# Point changes in a minibinder against a Bacteroidota carrier domain-containing protein

The target was a carrier domain-containing protein from Bacteroidota, or possibly one domain of it.

Target sequence: MEQNEIIAQLRTTLYDVKPQISAAIGNADNFRDDWGLDSLELVEFVARIEQSFKILIPDKDLKELYSLNATAAYLHSKMIVV

Starting binder sequence: SDDEEVERIIERMFKQLIKSFKRFIARALAAIAAAGDGEAAERAAEEYERLAVFVFARAFRQFFREVRRLRRRARRQ

This is the structural model for those sequences.
């Protein structure tokens, strides 16, 4: 799955969490610093990603999910079939 | 004192967590109400039920992990 396809799906997921930012947020914008996502909103975003992409994201990796670009890169690395 | 400072930080973190939980519940109820009909509303409720379990458990885990980190840092003095 291409990174831009992953980002499009992440925007759909973000709409479910905080619709007012999902279309306006830039791919490199920081969720917390630039758009004010709180801790619970970020955890909800992660939970919805786990369901949608059918993966498990360990707590230690949550710090890597700070923007659409960073999250897409993380997911791309995890979706490689071995 | 360092102990008083740490306790104030923990109290603020907890109050913020509770505020976030209230916002989550408010969003869930609004989404269920906006779904309108029985099937769509039922699906929305089921979705938020599953999400709440995962979200709240993880949030509490992260909260207590941070409490332990702050107390360990304070004890190193």
């Amino acid at each position: 799955m291409e990174q831009n396809e992953i980002i499009a799906q992440l925007r759909t997921t973000l709409y479910d969490v905080k619709p007012q930012i999902s279309a306006a947020i830039g791919n490199a914008d920081n969720f917390r610093d630039d758009w004010g996502l709180d801790s619970l909103e970020l955890v909800e975003f992660v939970a919805r990603i786990e369901q949608s992409f059918k993966i498990l994201i360990p707590d230690k990796d949550l710090k890597e999910l700070y923007s659409l670009n960073a999250t897409a890169a993380y997911l791309h690395s995890k979706m490689i079939v071995v | 004192s360092d102990d008083e400072e740490v306790e104030r930080i923990i109290e603020r973190m907890f109050k913020q967590l509770i505020k976030s939980f209230k916002r989550f519940i408010a969003r869930a109820l609004a989404a269920i109400a906006a779904a309108g009909d029985g099937e769509a509303a039922e699906r929305a409720a089921e979705e938020y039920e599953r999400l709440a379990v995962f979200v709240f458990a993880r949030a509490f885990r992260q909260f207590f992990r941070e409490v332990r980190r702050l107390r360990r840092r304070a004890r190193r003095q």

All structures and effects described here were predicted by computation, not measured in experiments.

Round 1. Phe56Tyr added a hydroxyl to an aromatic ring in helix 2 of the binder. The starting design, the first parent, could not be placed reliably on the target, so Phe56 had no assignable contacts. Versus the parent, the variant was predicted to be the weaker binder. Its placement was also uncertain, leaving the loss unexplained, and the change was dropped.

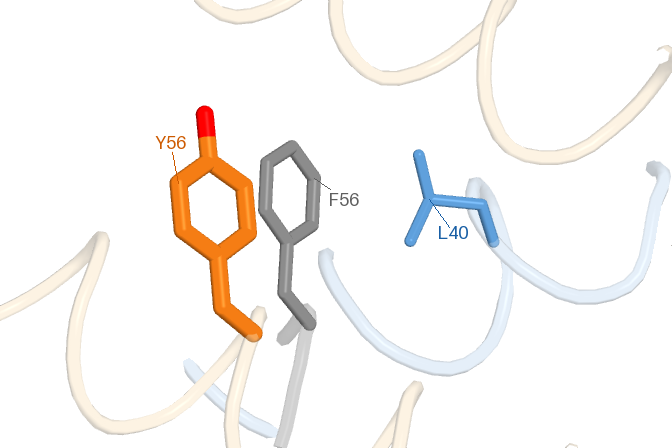
Phe56Tyr near target Leu40, with the old side chain in gray, the new one in orange and the target in blue. Each close-up shows one of several predicted models, with close polar atoms joined by dashes; the text counts only contacts that most of the models share.

Round 2. Leu51Arg put a positive charge in place of a helix 2 leucine whose partners were unknown. The modelled effect was a looser hold on the target. No dependable binding position emerged, so the cost of adding charge could not be separated from that of losing a hydrophobic side chain. Leucine stayed.

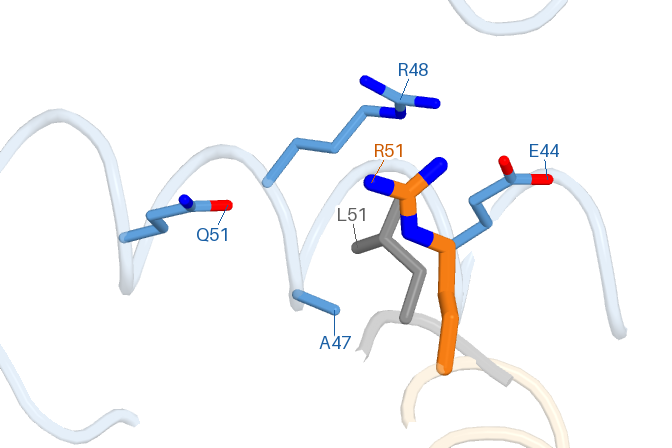
Leu51Arg with target Glu44, Ala47, Arg48 and Gln51.

Round 3. Leu51Lys replaced the same leucine, still without defined contacts, with a flexible chain ending in an amine. Predicted binding was worse than that of the parent, which was retained. The two basic substitutions together suggested that positive charge was unwelcome here, although neither gave a structure reliable enough to show why.

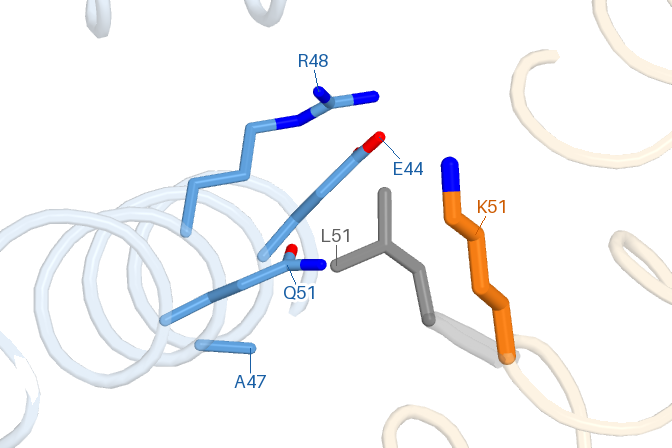
Leu51Lys with target Glu44, Ala47, Arg48 and Gln51.

Round 4. Val55Ile lengthened a branched hydrophobic residue in helix 2 by one carbon. What the valine touched was unresolved. The change was expected to leave the strength of the complex about the same. The extra carbon did not settle the binder's position, and it was not carried forward.

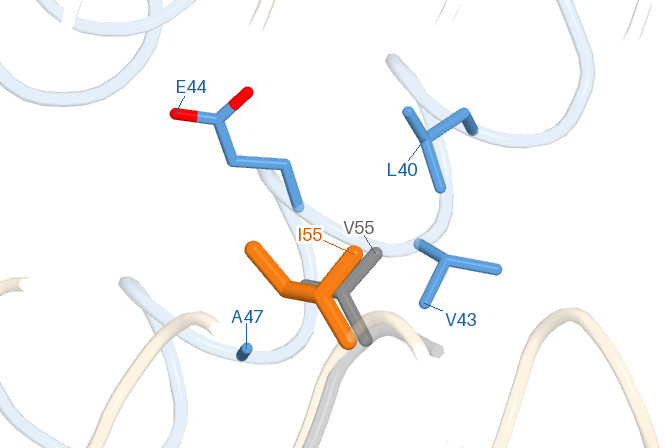
Val55Ile with target Leu40, Val43, Glu44 and Ala47.

Round 5. Leu51Glu introduced a negative charge at the helix 2 leucine, whose contacts remained undefined. The computed verdict was a roughly equivalent binder, and the parent stood. Docking was still uncertain, but glutamate's being tolerated hinted that the sign of the charge had mattered for arginine and lysine.

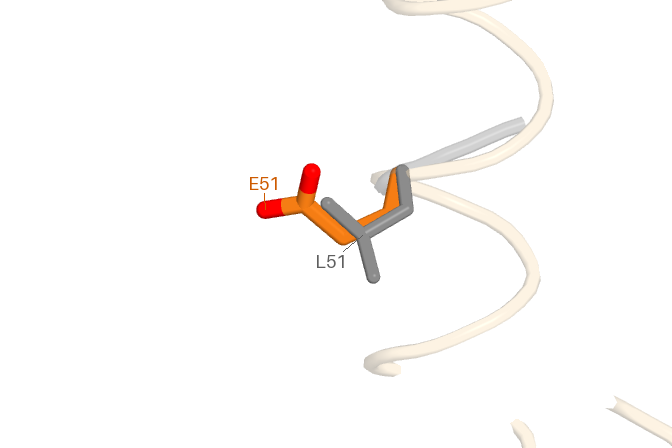
Leu51Glu, with the old binder laid onto the new pose and no target residue close enough to draw.

Round 6. Arg58Glu reversed a charge in helix 2, where the arginine had no established partner. Compared with the parent, the variant was predicted to bind more weakly and was set aside. An extra carboxylate may have suited this acidic target poorly, but there was no trustworthy geometry to support that reading.

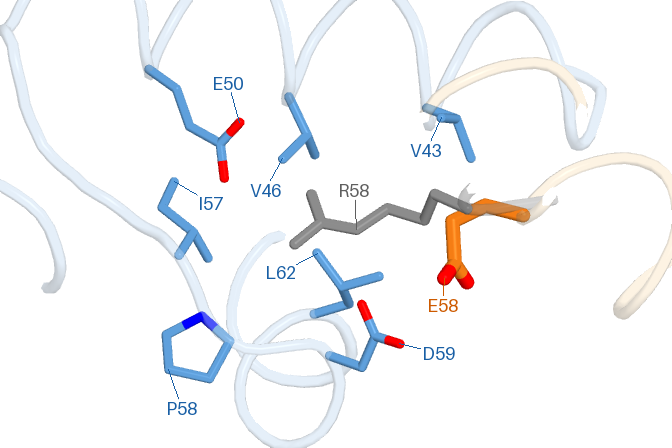
Arg58Glu with target residues including Val43, Glu50, Asp59 and Leu62.

Round 7. Arg58Ile exchanged the same arginine, its partners still unknown, for an uncharged, branched side chain. The binder's predicted hold loosened, and its position stayed unresolved. Since both an acidic and a hydrophobic replacement lost ground, the arginine probably supplied something useful, such as charge or reach. It was retained.

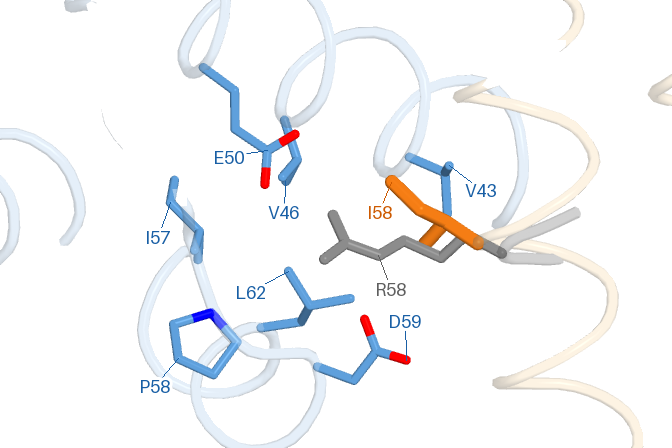
Arg58Ile with target residues including Val43, Glu50, Asp59 and Leu62.

Round 8. Glu47Gln removed a negative charge from helix 2 while preserving the side chain's size. No contacts could be assigned to the glutamate. Computed binding was on par with that of the parent. Neutralizing this residue did not produce a well-defined complex, and the change was not kept.

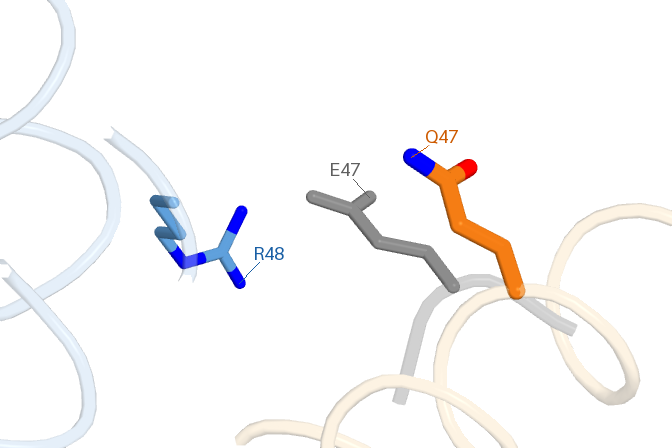
Glu47Gln near target Arg48.

Round 9. Phe54Lys replaced a helix 2 aromatic residue, also without known partners, with a basic one. The change was expected to strengthen the complex greatly. The binder now took up a well-defined position, in which Lys54 formed a salt bridge with target Glu50. A charged partner for that carboxylate, which a phenyl ring could not provide, probably helped fix the helix in place. This variant became the parent.

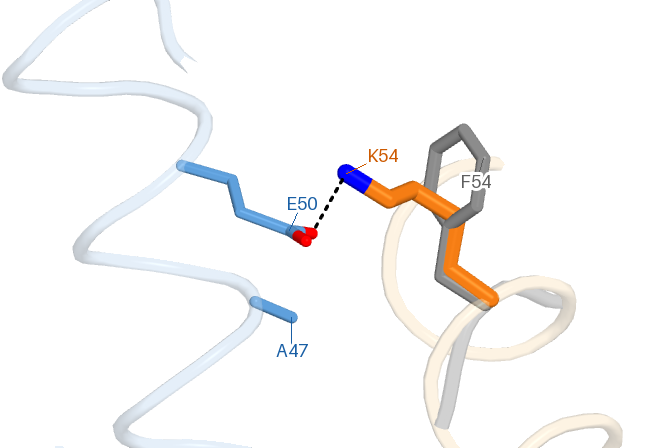
Phe54Lys with target Ala47 and Glu50.

Round 10. Gln16Ile made a polar position in helix 1 hydrophobic. The glutamine had no persistent contact with the target. The prediction was an impaired binder, and the change was discarded. Isoleucine found no lasting partner either, although binder Phe24 gained contact with target Leu40. The contacts did not explain the loss; one possibility was that a beta-branched residue suited the helix less well.

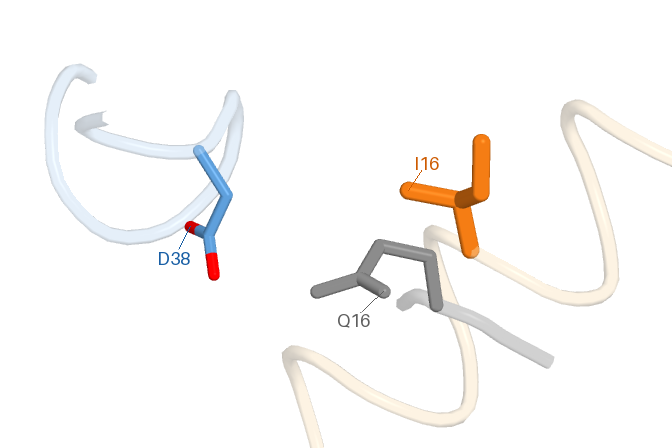
Gln16Ile near target Asp38.

Round 11. Ser20Asn enlarged a helix 1 residue that hydrogen-bonded to target Asp38 and lay against target Leu40. Versus the parent, the variant was predicted to be by far the weaker binder. Asparagine kept the Leu40 contact but lost the hydrogen bond. Elsewhere, binder Phe24 met target Leu40, binder Leu51 met target Glu44, and binder Arg27 no longer sat close to the like charge of target Arg48. These shifts did not compensate, suggesting that serine's short hydroxyl fitted Asp38 in a way the longer amide could not. Serine stayed.

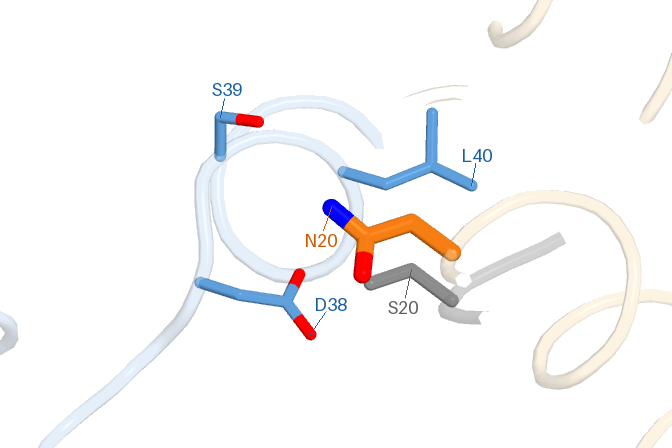
Ser20Asn with target Asp38, Ser39 and Leu40.

Round 12. Arg27His altered a helix 1 residue that formed a salt bridge with target Glu44 while lying near the positive charge of target Arg48. The modelled effect was a looser hold, so the parent was kept. Histidine only grazed target Asp16 and Val17. Being shorter and mostly neutral, it made no salt bridge, and that loss apparently outweighed any relief from repulsion.

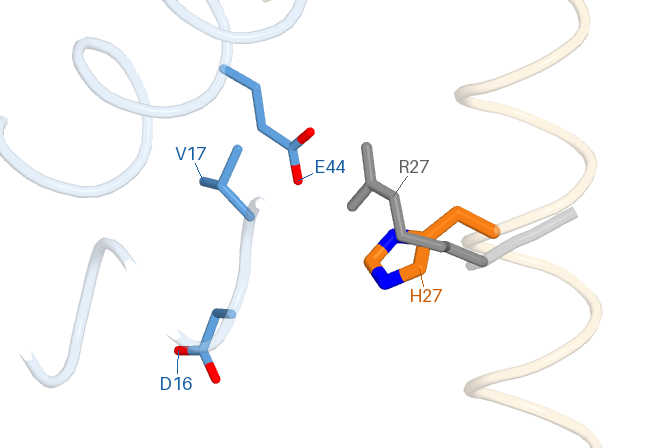
Arg27His with target Asp16, Val17 and Glu44.

Round 13. Leu51Trp placed a bulky ring in helix 2, where the leucine now rested against target Arg48. Predicted binding was far worse than that of the parent, and the change was rejected. Tryptophan touched target Ala47, Arg48 and Gln51, but binder Tyr48 lost its hydrogen bond to target Arg48. The ring probably crowded this part of the interface, covering more surface at the expense of a neighboring polar interaction.

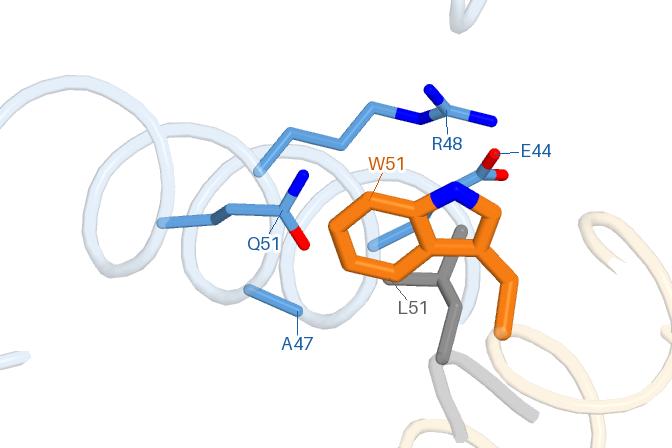
Leu51Trp with target Glu44, Ala47, Arg48 and Gln51.

Round 14. Leu17Asp put a short acidic side chain in helix 1, where leucine had leaned on target Leu40. The change was expected to weaken the complex and was not adopted. Aspartate made no sustained contact, and binder Gln62 also lost touch with target Leu62. The likely cost was reduced hydrophobic cover for Leu40, which a carboxylate could not supply.

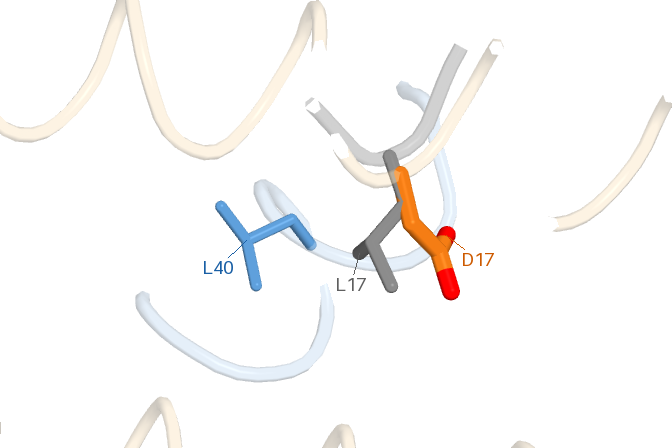
Leu17Asp near target Leu40.

Round 15. Phe24Gln substituted a polar amide for a helix 1 ring that lay against target Glu44. The computed verdict was a severely impaired binder. The variant could no longer be placed with confidence, so no new contacts could be read. The broad nonpolar face of phenylalanine may have been needed to seat the binder or to support its own helix packing. Phe24 was retained.

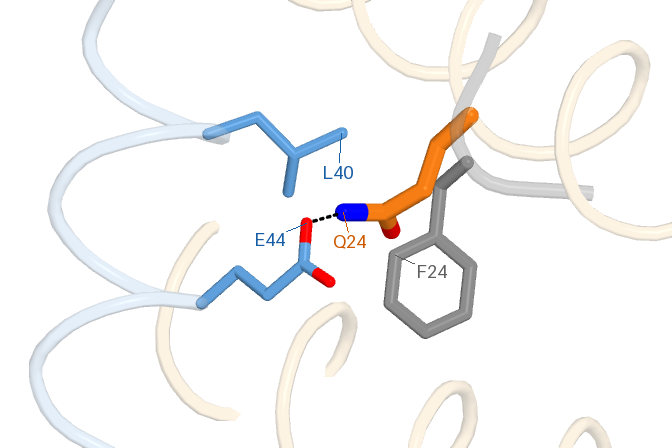
Phe24Gln with target Leu40 and Glu44.

Round 16. Arg61Phe replaced a helix 2 arginine that formed a salt bridge with target Asp59. Relative to the parent, the variant was predicted to be the weaker binder. Phenylalanine did not engage the target consistently. Binder Leu51 gained contact with target Glu44, while binder Gln62 lost its contact with target Leu62. Removal of the charge pair was the simplest explanation, and the arginine stayed.

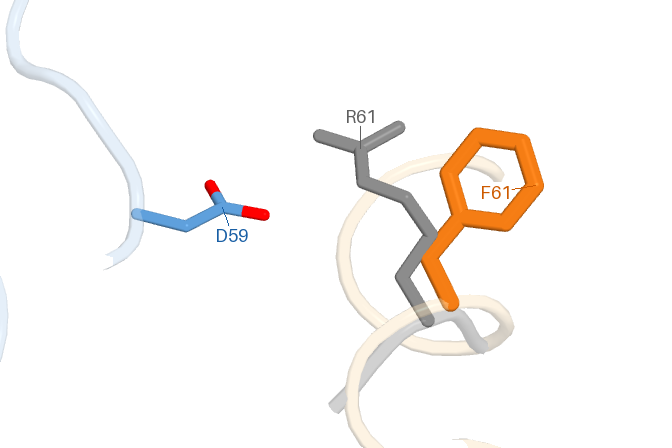
Arg61Phe near target Asp59.

Round 17. Phe21Met exchanged a rigid ring in helix 1, in contact with target Leu40, for a flexible hydrophobic chain. The predicted effect was a tighter hold on the target. Methionine touched the same leucine, so the contacts alone did not account for the gain. Its flexibility may have allowed a better fit around that branched side chain. The change joined Phe54Lys in the parent.

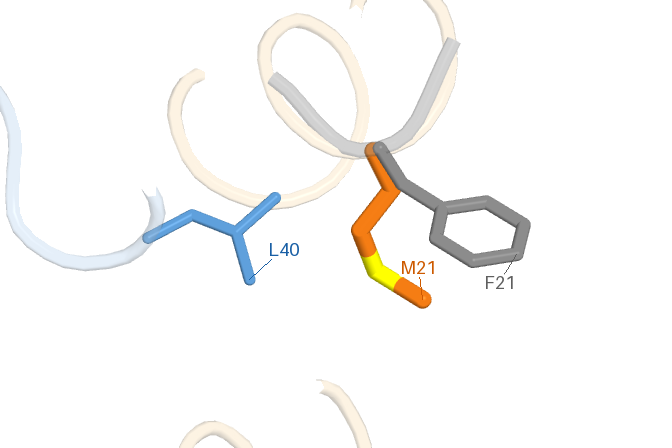
Phe21Met near target Leu40.

Round 18. Gln62Leu made a helix 2 residue nonpolar. The binder's glutamine had rested on target Leu62. Computed binding was better than that of the parent. The new leucine lay against target Asp59 instead, so the gain could not simply be assigned to a pairing of two leucines. It may have reflected leucine's strong helix preference or the lower cost of shielding a nonpolar group from water. This change was carried forward too.

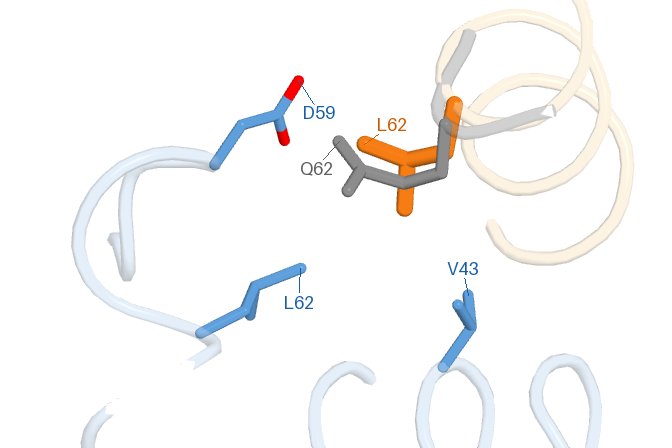
Gln62Leu with target Val43, Asp59 and Leu62.

Round 19. Phe64Gly removed the side chain of a helix 2 residue that had no regular contact with the target. The change was expected to leave the complex about as strong as before. Glycine likewise had no steady partner, consistent with a position outside the interface. The result did not establish that the free binder would fold equally well, since glycine often destabilizes helices. The parent was kept.

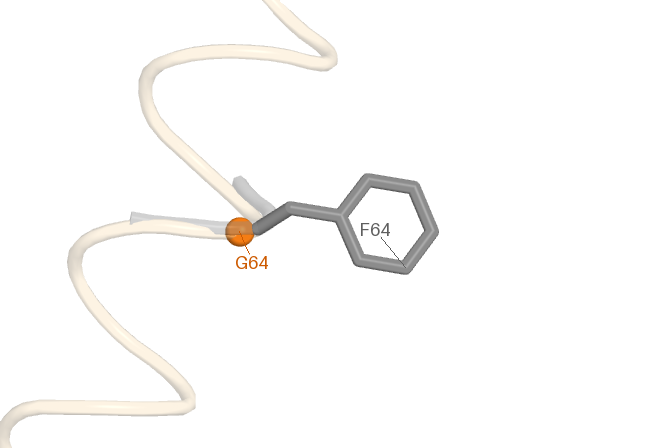
Phe64Gly, with no target residue close enough to draw.

The best design overall carried Phe54Lys, Phe21Met and Gln62Leu. It was predicted to bind far better than the starting design and had a confidently modelled interface.

Final binder sequence: SDDEEVERIIERMFKQLIKSMKRFIARALAAIAAAGDGEAAERAAEEYERLAVKVFARAFRLFFREVRRLRRRARRQ

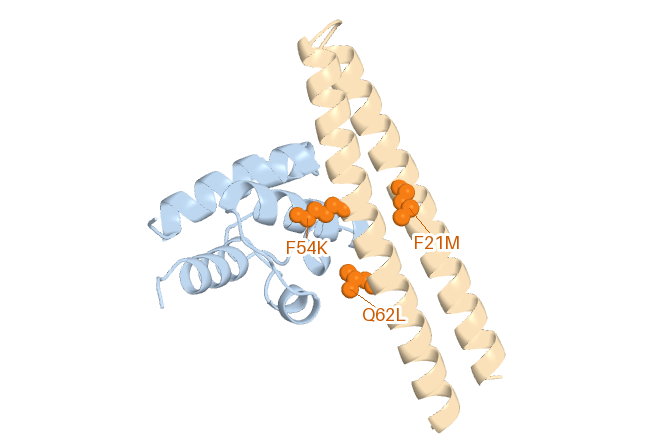
The final complex, with the target in pale blue, the binder in pale orange and the side chains changed by Phe21Met, Phe54Lys and Gln62Leu as orange spheres.

For this target, the predictions favored a binder that surrounded target Leu40 with mostly hydrophobic side chains. Binder Leu17, Ser20, Met21, Val55 and Phe56 all touched it, and Val55 also reached target Val43 and Glu44. Methionine was preferred to phenylalanine at binder position 21, and leucine to glutamine at position 62. Position 24 favored its aromatic ring against target Glu44, and position 51 a moderately sized residue against target Arg48.

The predictions also favored long, basic side chains facing the target's carboxylates. Binder Lys54, the change that first gave a defined complex, paired with target Glu50. Binder Arg58 bridged target Glu50 and Asp59, hydrogen-bonded to the backbone of target Ile57, and lay on target Val43 and Leu62. Binder Arg61 and Arg65 paired with target Asp59, Arg27 with target Glu44, and Arg23 with target Asp38, which also accepted a hydrogen bond from the small binder residue Ser20. The roles of Arg23 and Arg65 rested on modelled contacts alone, as neither was varied.

The changes most strongly disfavored in the predictions were a larger amide in place of binder Ser20, a polar amide in place of Phe24, and a bulky tryptophan at position 51. The predictions also argued against an acid at binder position 17 and against giving up the arginines at 27 and 61. With less structural support, they argued against replacing Arg58, adding a hydroxyl to Phe56, or placing a positive charge at binder position 51.